How does a small protein grip a surface that is partly greasy and partly charged? The site on this hemerythrin family protein, from a Rhodocyclaceae bacterium, is built from helices that display alanine, leucine and isoleucine among arginines and glutamates. A binder has to cover nonpolar surface while compensating the polar groups that it takes away from water.

The target has this sequence: MNPADHPSSDSAVTRPSTGPTRRETAVEIDEEHRIQARLIRALAALLGEHGDTAELLVALVQYSRQHFDGEERAMARYAYPGAAQHCAEHRRLCCELDHLLALDRSSDAFAASVTRLVSALRSHVDHTDARLLGFLRGVAGGAPLQTVID

We start from a helical minibinder of 93 residues: SERERLRRRVERAIRIFEQLDRVFQRHFGDDDGDDPRFVLEFFFPMIWEEVARHSPGEDLEEIRDQLYDFLEDILLSSDSVEEFKRKLLDAMQ

Every structure here is a prediction, and every effect on binding is judged from those modelled interfaces, without measurement. Each variant is compared with the working design, the best one so far.

What happens with Phe42→Val + Met46→Lys, both in the binder's second helix? Predicted binding is greatly reduced, and the variant has no reliable placement on the target. Originally, Phe42 only grazes target Ile35 and Leu39, and Met46 grazes target Gln62. Such light contacts hardly explain the loss, although shrinking one hydrophobic side chain and charging another may disturb the packing that supports the helix.

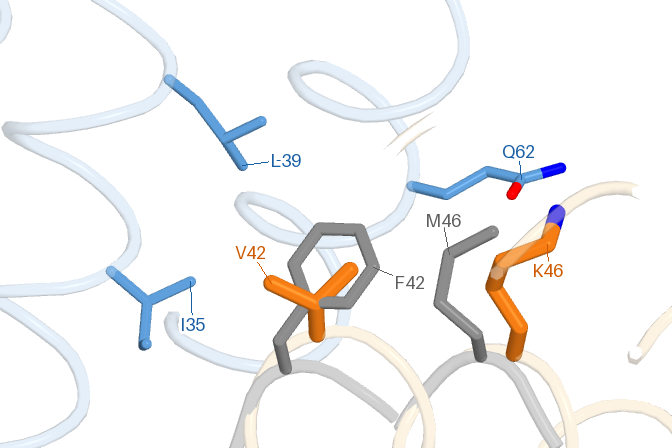
Phe42→Val + Met46→Lys is laid onto the earlier design's pose, with old side chains gray, new ones orange, and target Ile35, Leu39 and Gln62 blue. Throughout, dashed lines are the polar contacts of just the one model drawn; the discussion ignores those that don't recur across predictions.

How about Val23→Pro + Asp31→Asn, in the first helix and the following loop? Computed binding goes down sharply, leaving the bound arrangement uncertain. In the working design, Val23 rests on target Ala42 and Asp31 forms a salt bridge with target Arg38. Proline interrupts helical hydrogen bonding and asparagine lacks the charge for that bridge, so either could be responsible.

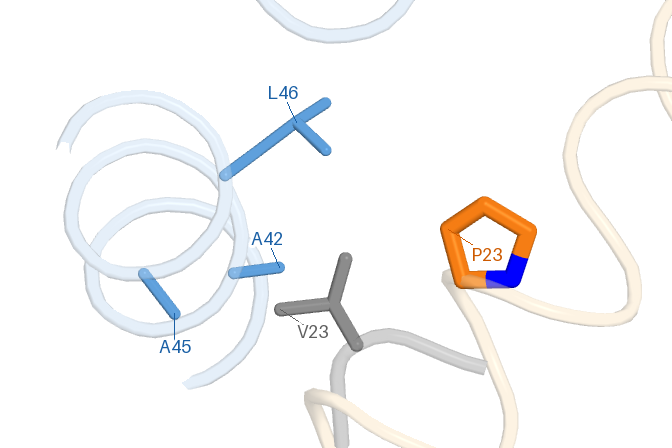
Val23→Pro is shown with target Ala42, Ala45 and Leu46.

What follows from shortening two side chains on the second helix, with Phe38→Leu + Glu49→Asp? Predicted binding is essentially unchanged. Phe38 lies against target Ile35 and Arg38, whereas leucine meets Arg34 and Ile35. Binder Glu49 touches target Gln62 and hydrogen-bonds to Gln66, but aspartate scarcely reaches either. That hydrogen bond appears dispensable here, and we keep the starting design.

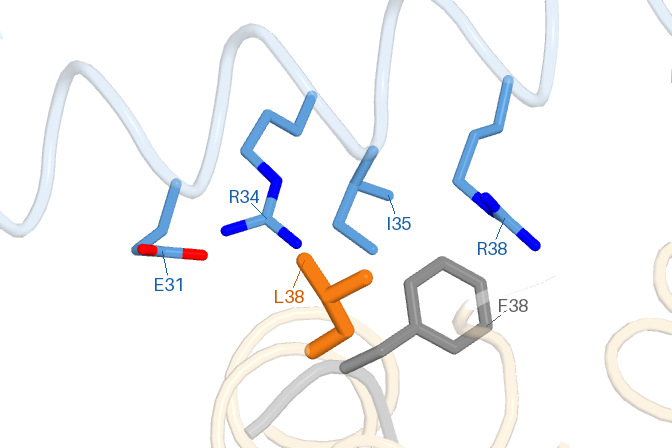
Phe38→Leu is shown with target Glu31, Arg34, Ile35 and Arg38.

Suppose the first and second helices each receive an amide, through Leu20→Asn + Phe38→Gln? This variant is predicted to bind far more weakly, and no dependable complex emerges. Leu20 and Phe38 both lean on target Arg38, with Phe38 also covering Ile35. Amides are costly to bury without hydrogen-bond partners, so this patch probably needs hydrophobic character from at least one of these positions.

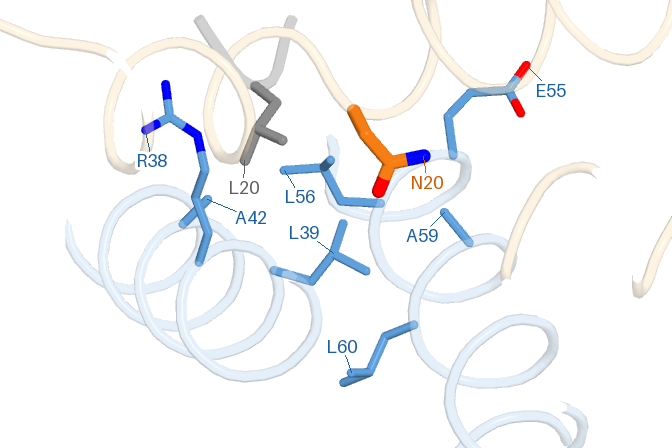
Leu20→Asn is laid onto the earlier design's pose, among target Arg38, Leu39, Ala42, Glu55, Leu56, Ala59 and Leu60.

What do added hydroxyls do on the first helix, in Phe24→Tyr + Phe28→Tyr? Computed binding stays about level. Tyr24 keeps its predecessor's contact with target Arg38 and Arg41, loses Ala42, and hydrogen-bonds to Arg41. Tyr28 still covers target Arg41 and Ala45 and adds a hydrogen bond to the Arg41 backbone. The new bonds may merely repay the cost of removing water from the hydroxyls, and neither mutation is kept.

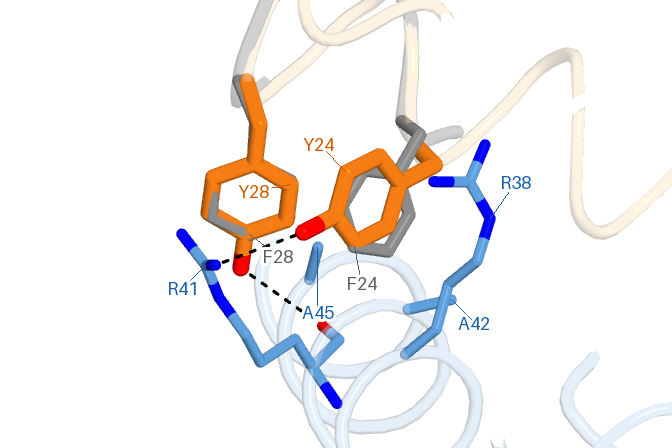
Phe24→Tyr + Phe28→Tyr is shown with target Arg38, Arg41, Ala42 and Ala45.

Staying on that helix, what would you expect from Arg9→Tyr + His27→Arg? Predicted binding is reduced. Arg9 hydrogen-bonds to target Gln62, while tyrosine finds no lasting partner. Arg27 still touches target Ala45 but lacks the histidine's hydrogen bond to target Glu49, and binder Phe28 slips off Ala45. These losses plausibly add up, and they show that a positive charge near a glutamate does not guarantee a salt bridge.

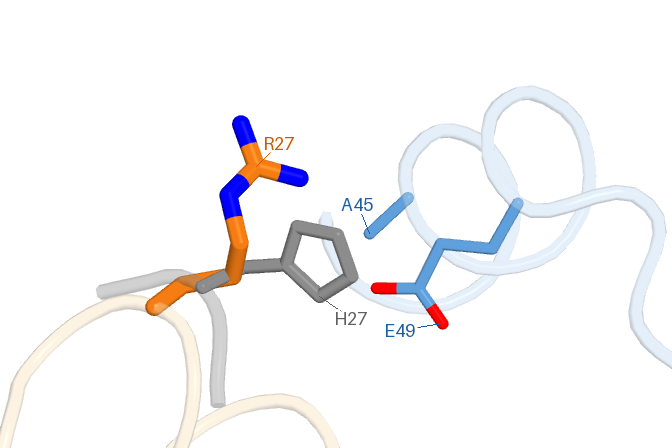
His27→Arg is shown with target Ala45 and Glu49.

Where does Trp48→Val + Glu49→Leu, on the second helix, take us? Computed binding goes down a long way. Trp48 only brushes target Gln66, and valine makes no consistent contact. Leu49 lies against target Tyr63 and Gln66, without the glutamate's hydrogen bond to Gln66. Elsewhere, binder Phe38 and Glu41 leave target Ile35, and binder Arg9 loses its bond to Gln62. This suggests a wider disturbance of the interface, which we cannot assign to either mutation alone.

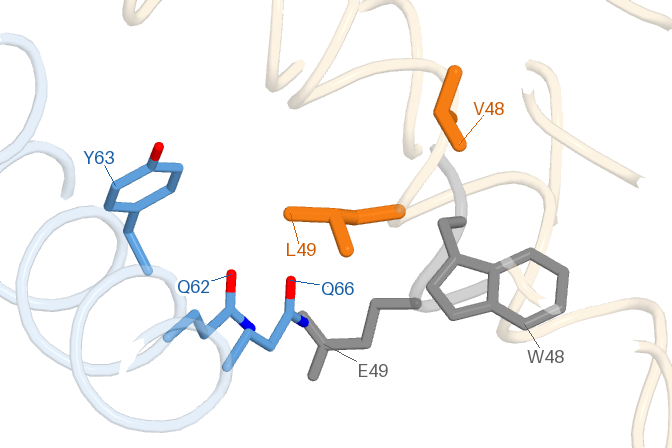
Trp48→Val + Glu49→Leu is shown with target Gln62, Tyr63 and Gln66.

What if the first helix exchanges two charges for neutral side chains, with Arg9→Leu + Arg12→Tyr? The variant is predicted to bind about as tightly as before. Leu9 gives up the hydrogen bond to target Gln62, and Tyr12 replaces a salt bridge to target Glu55 with glancing contacts around it. Neither arginine seems essential, and the starting sequence remains our working design.

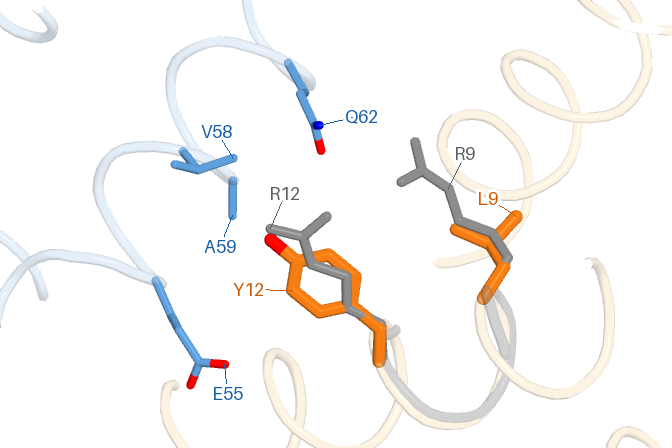
Arg9→Leu + Arg12→Tyr is shown with the old binder laid onto the new pose, beside target Glu55, Val58, Ala59 and Gln62.

How does the single mutation Pro45→Lys, in the second helix, fare? Predicted binding is improved, and this becomes the working design. Proline touches target Tyr63, with a backbone hydrogen bond to Gln66. Lysine preserves those interactions, lies along Gln66 and reaches target Glu32 to form a salt bridge, while binder Met46 settles against Tyr63. The gain probably reflects the charge pairing, perhaps helped by a more regular helix once proline is gone.

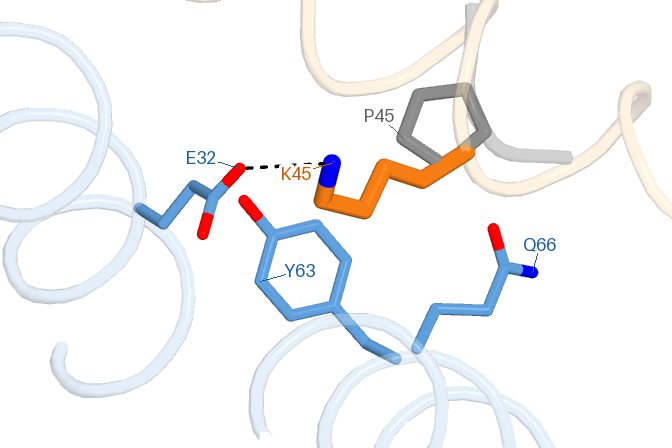
Pro45→Lys is shown with target Glu32, Tyr63 and Gln66.

Now what about Phe28→Ala + Lys45→Glu, one in each of the first two helices? Predicted binding is severely reduced. Alanine loses the ring's hold on target Arg41 and Ala45, and Glu45 puts a negative charge beside target Glu32. The binder shifts, and its Arg12, Gln19 and Leu20 lose interactions with target Glu55, Leu56 and Arg38, respectively. Repulsion and lost packing may both contribute.

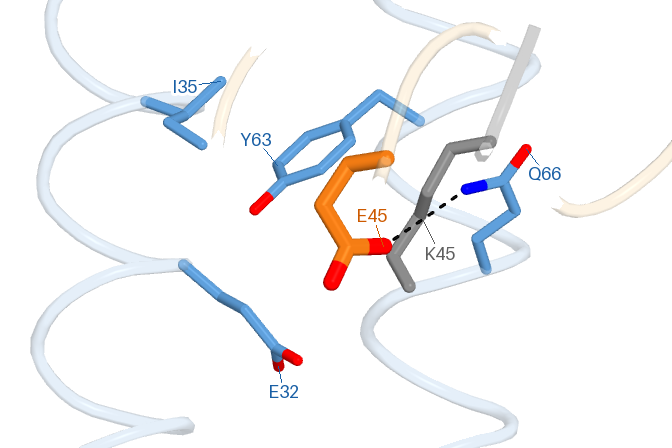
Lys45→Glu is shown with target Glu32, Ile35, Tyr63 and Gln66.

Which way does Ile16→Ala + Phe24→Met, in the first helix, move things? The variant is predicted to bind more tightly, so both mutations are carried forward. Ile16 rests on target Ala59, which alanine only skims, and methionine covers target Arg38, Arg41 and Ala42 just as phenylalanine does. The new contacts lie elsewhere: binder Gln19 meets target Leu46, and binder Asp30 pairs with target Arg38. Less bulk and more flexibility may together let the helix seat differently.

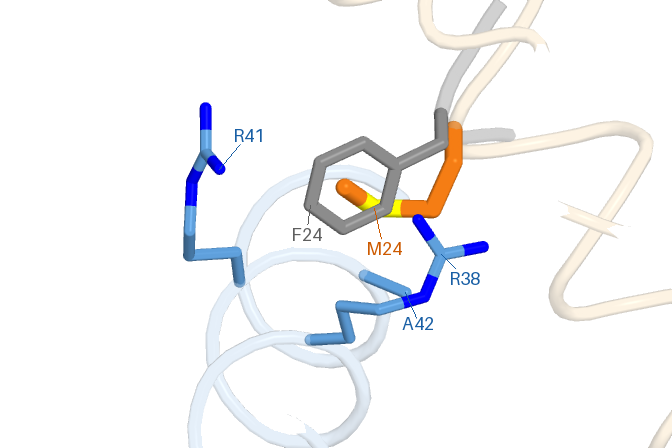
Phe24→Met is shown with target Arg38, Arg41 and Ala42.

What comes of Phe28→Ala + Glu61→Arg, which brings in the third helix? Computed binding goes down. Ala28 again fails to reach target Arg41 and Ala45. Glu61 has a salt bridge with target Arg73, whereas Arg61 merely brushes target Thr18 and Gly19. Both variants containing Ala28 have lost ground, which suggests that the ring matters, though its removal is never tested alone.

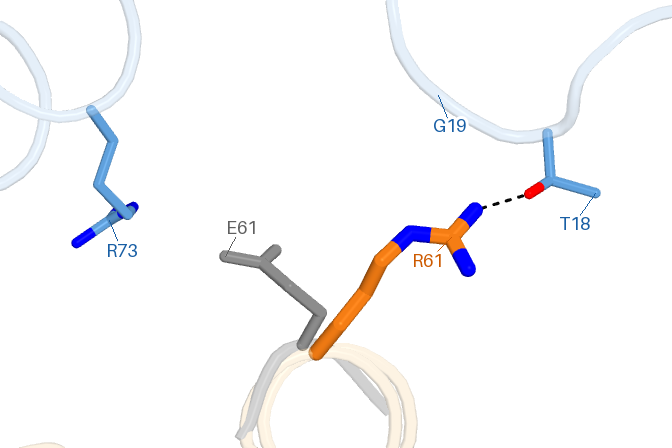
Glu61→Arg is shown with target Thr18, Gly19 and Arg73.

What does an extra methylene do in the loop after the first helix, with Asp30→Glu? It leaves predicted binding about the same. Aspartate already forms a salt bridge with target Arg38, and glutamate reaches Arg41 as well. The added attraction may be offset by the cost of ordering a longer side chain. Asp30 stays.

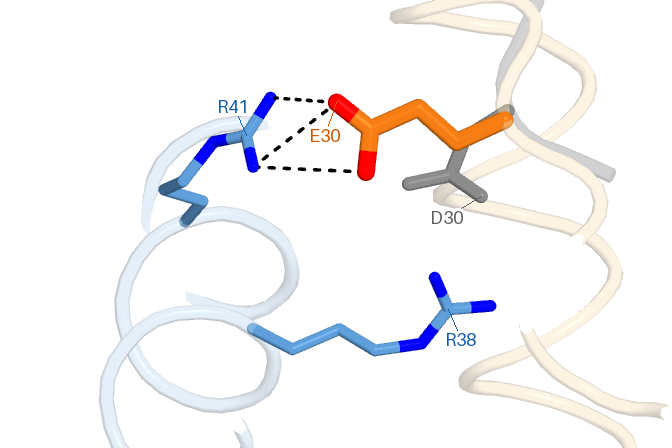
Asp30→Glu is shown with target Arg38 and Arg41.

And Arg12→Phe + Glu61→Val, in the first and third helices? Computed binding holds roughly steady, and the pair is set aside. In the working design Arg12 now only grazes target Glu55 and Val58, while phenylalanine sits against both and against Ala59. Val61 forfeits the salt bridge to target Arg73. A gain and a loss may cancel, or both may be small.

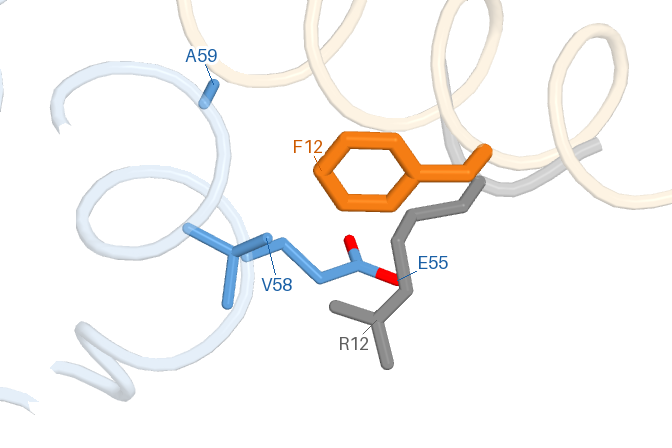
Arg12→Phe is shown with target Glu55, Val58 and Ala59.

Back on the second helix, what is your guess for Phe38→Tyr + Glu41→Ser? Computed binding goes up, and both mutations join the working design. Tyr38 retains the ring's contact with target Ile35 and Arg38 and adds a hydrogen bond to Arg38. Glu41 touches Ile35 but sits near the like charge of target Glu32, whereas neutral serine hydrogen-bonds to target Tyr63. Binder Asp21 also gains a salt bridge to Arg38. Relief of repulsion and the new polar bonds are both plausible causes.

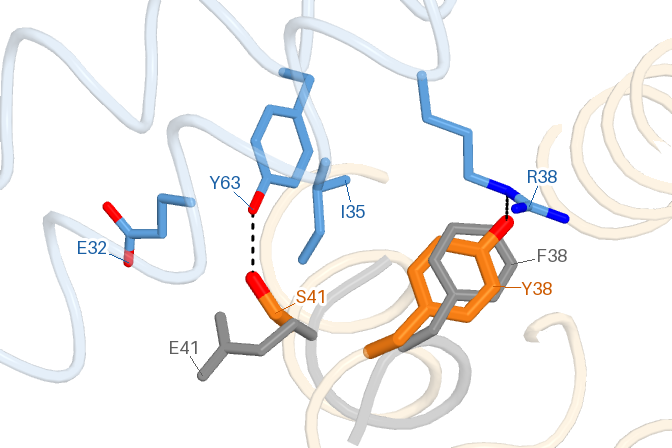
Phe38→Tyr + Glu41→Ser is shown with target Glu32, Ile35, Arg38 and Tyr63.

How does the binder respond to Asp32→Glu, in the loop between its first two helices? Predicted binding is practically unchanged. Either acid makes only faint contact with target Arg38, so the extra length apparently has little to act on, and the mutation is not adopted.

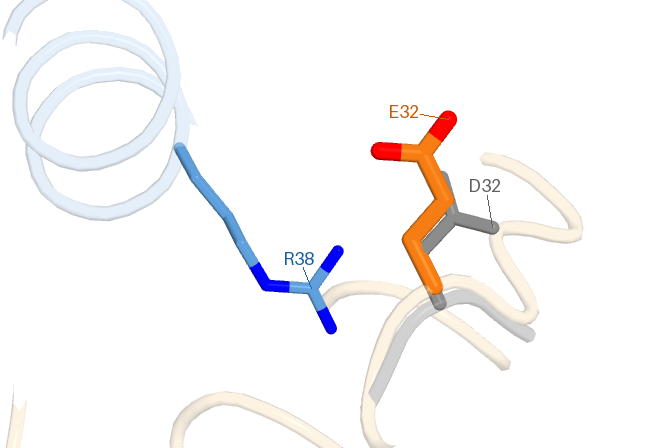
Asp32→Glu is shown with target Arg38.

The best design overall therefore carries Ile16→Ala + Phe24→Met + Phe38→Tyr + Glu41→Ser + Pro45→Lys. It is predicted to bind far more tightly than the starting design, and its interface is modelled with confidence.

Its sequence is: SERERLRRRVERAIRAFEQLDRVMQRHFGDDDGDDPRYVLSFFFKMIWEEVARHSPGEDLEEIRDQLYDFLEDILLSSDSVEEFKRKLLDAMQ

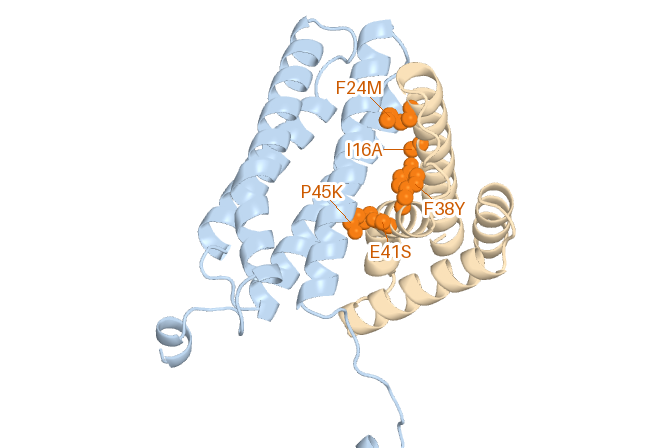
The whole final complex has the target in pale blue and the binder in pale orange, with side chains that differ from the start as orange spheres.

So what does this target want from a binder? On the first helix, the predictions favor hydrophobic Leu20, Val23, Met24 and Phe28 along the target stretch from Arg38 to Ala45, with a small residue at binder position 16 accompanying Met24. Polar partners surround them: binder Arg15 pairs with target Glu55, binder Arg26 and His27 with target Glu49, and binder Asp21 and Asp30 with target Arg38.

On the second helix, they favor lysine at position 45 facing target Glu32, the only gain traced to a single mutation. They also favor a residue at 38 that can cover target Ile35, with Tyr38 and neutral Ser41 the best combination tried. They argue against an acid at 45, proline at 23, amides at both 20 and 38, and stripping hydrophobic bulk from binder positions 28, 42, 46 and 48, although each warning rests on paired mutations. Extra hydrogen bonds or salt bridges to target Arg41 bring no clear predicted benefit.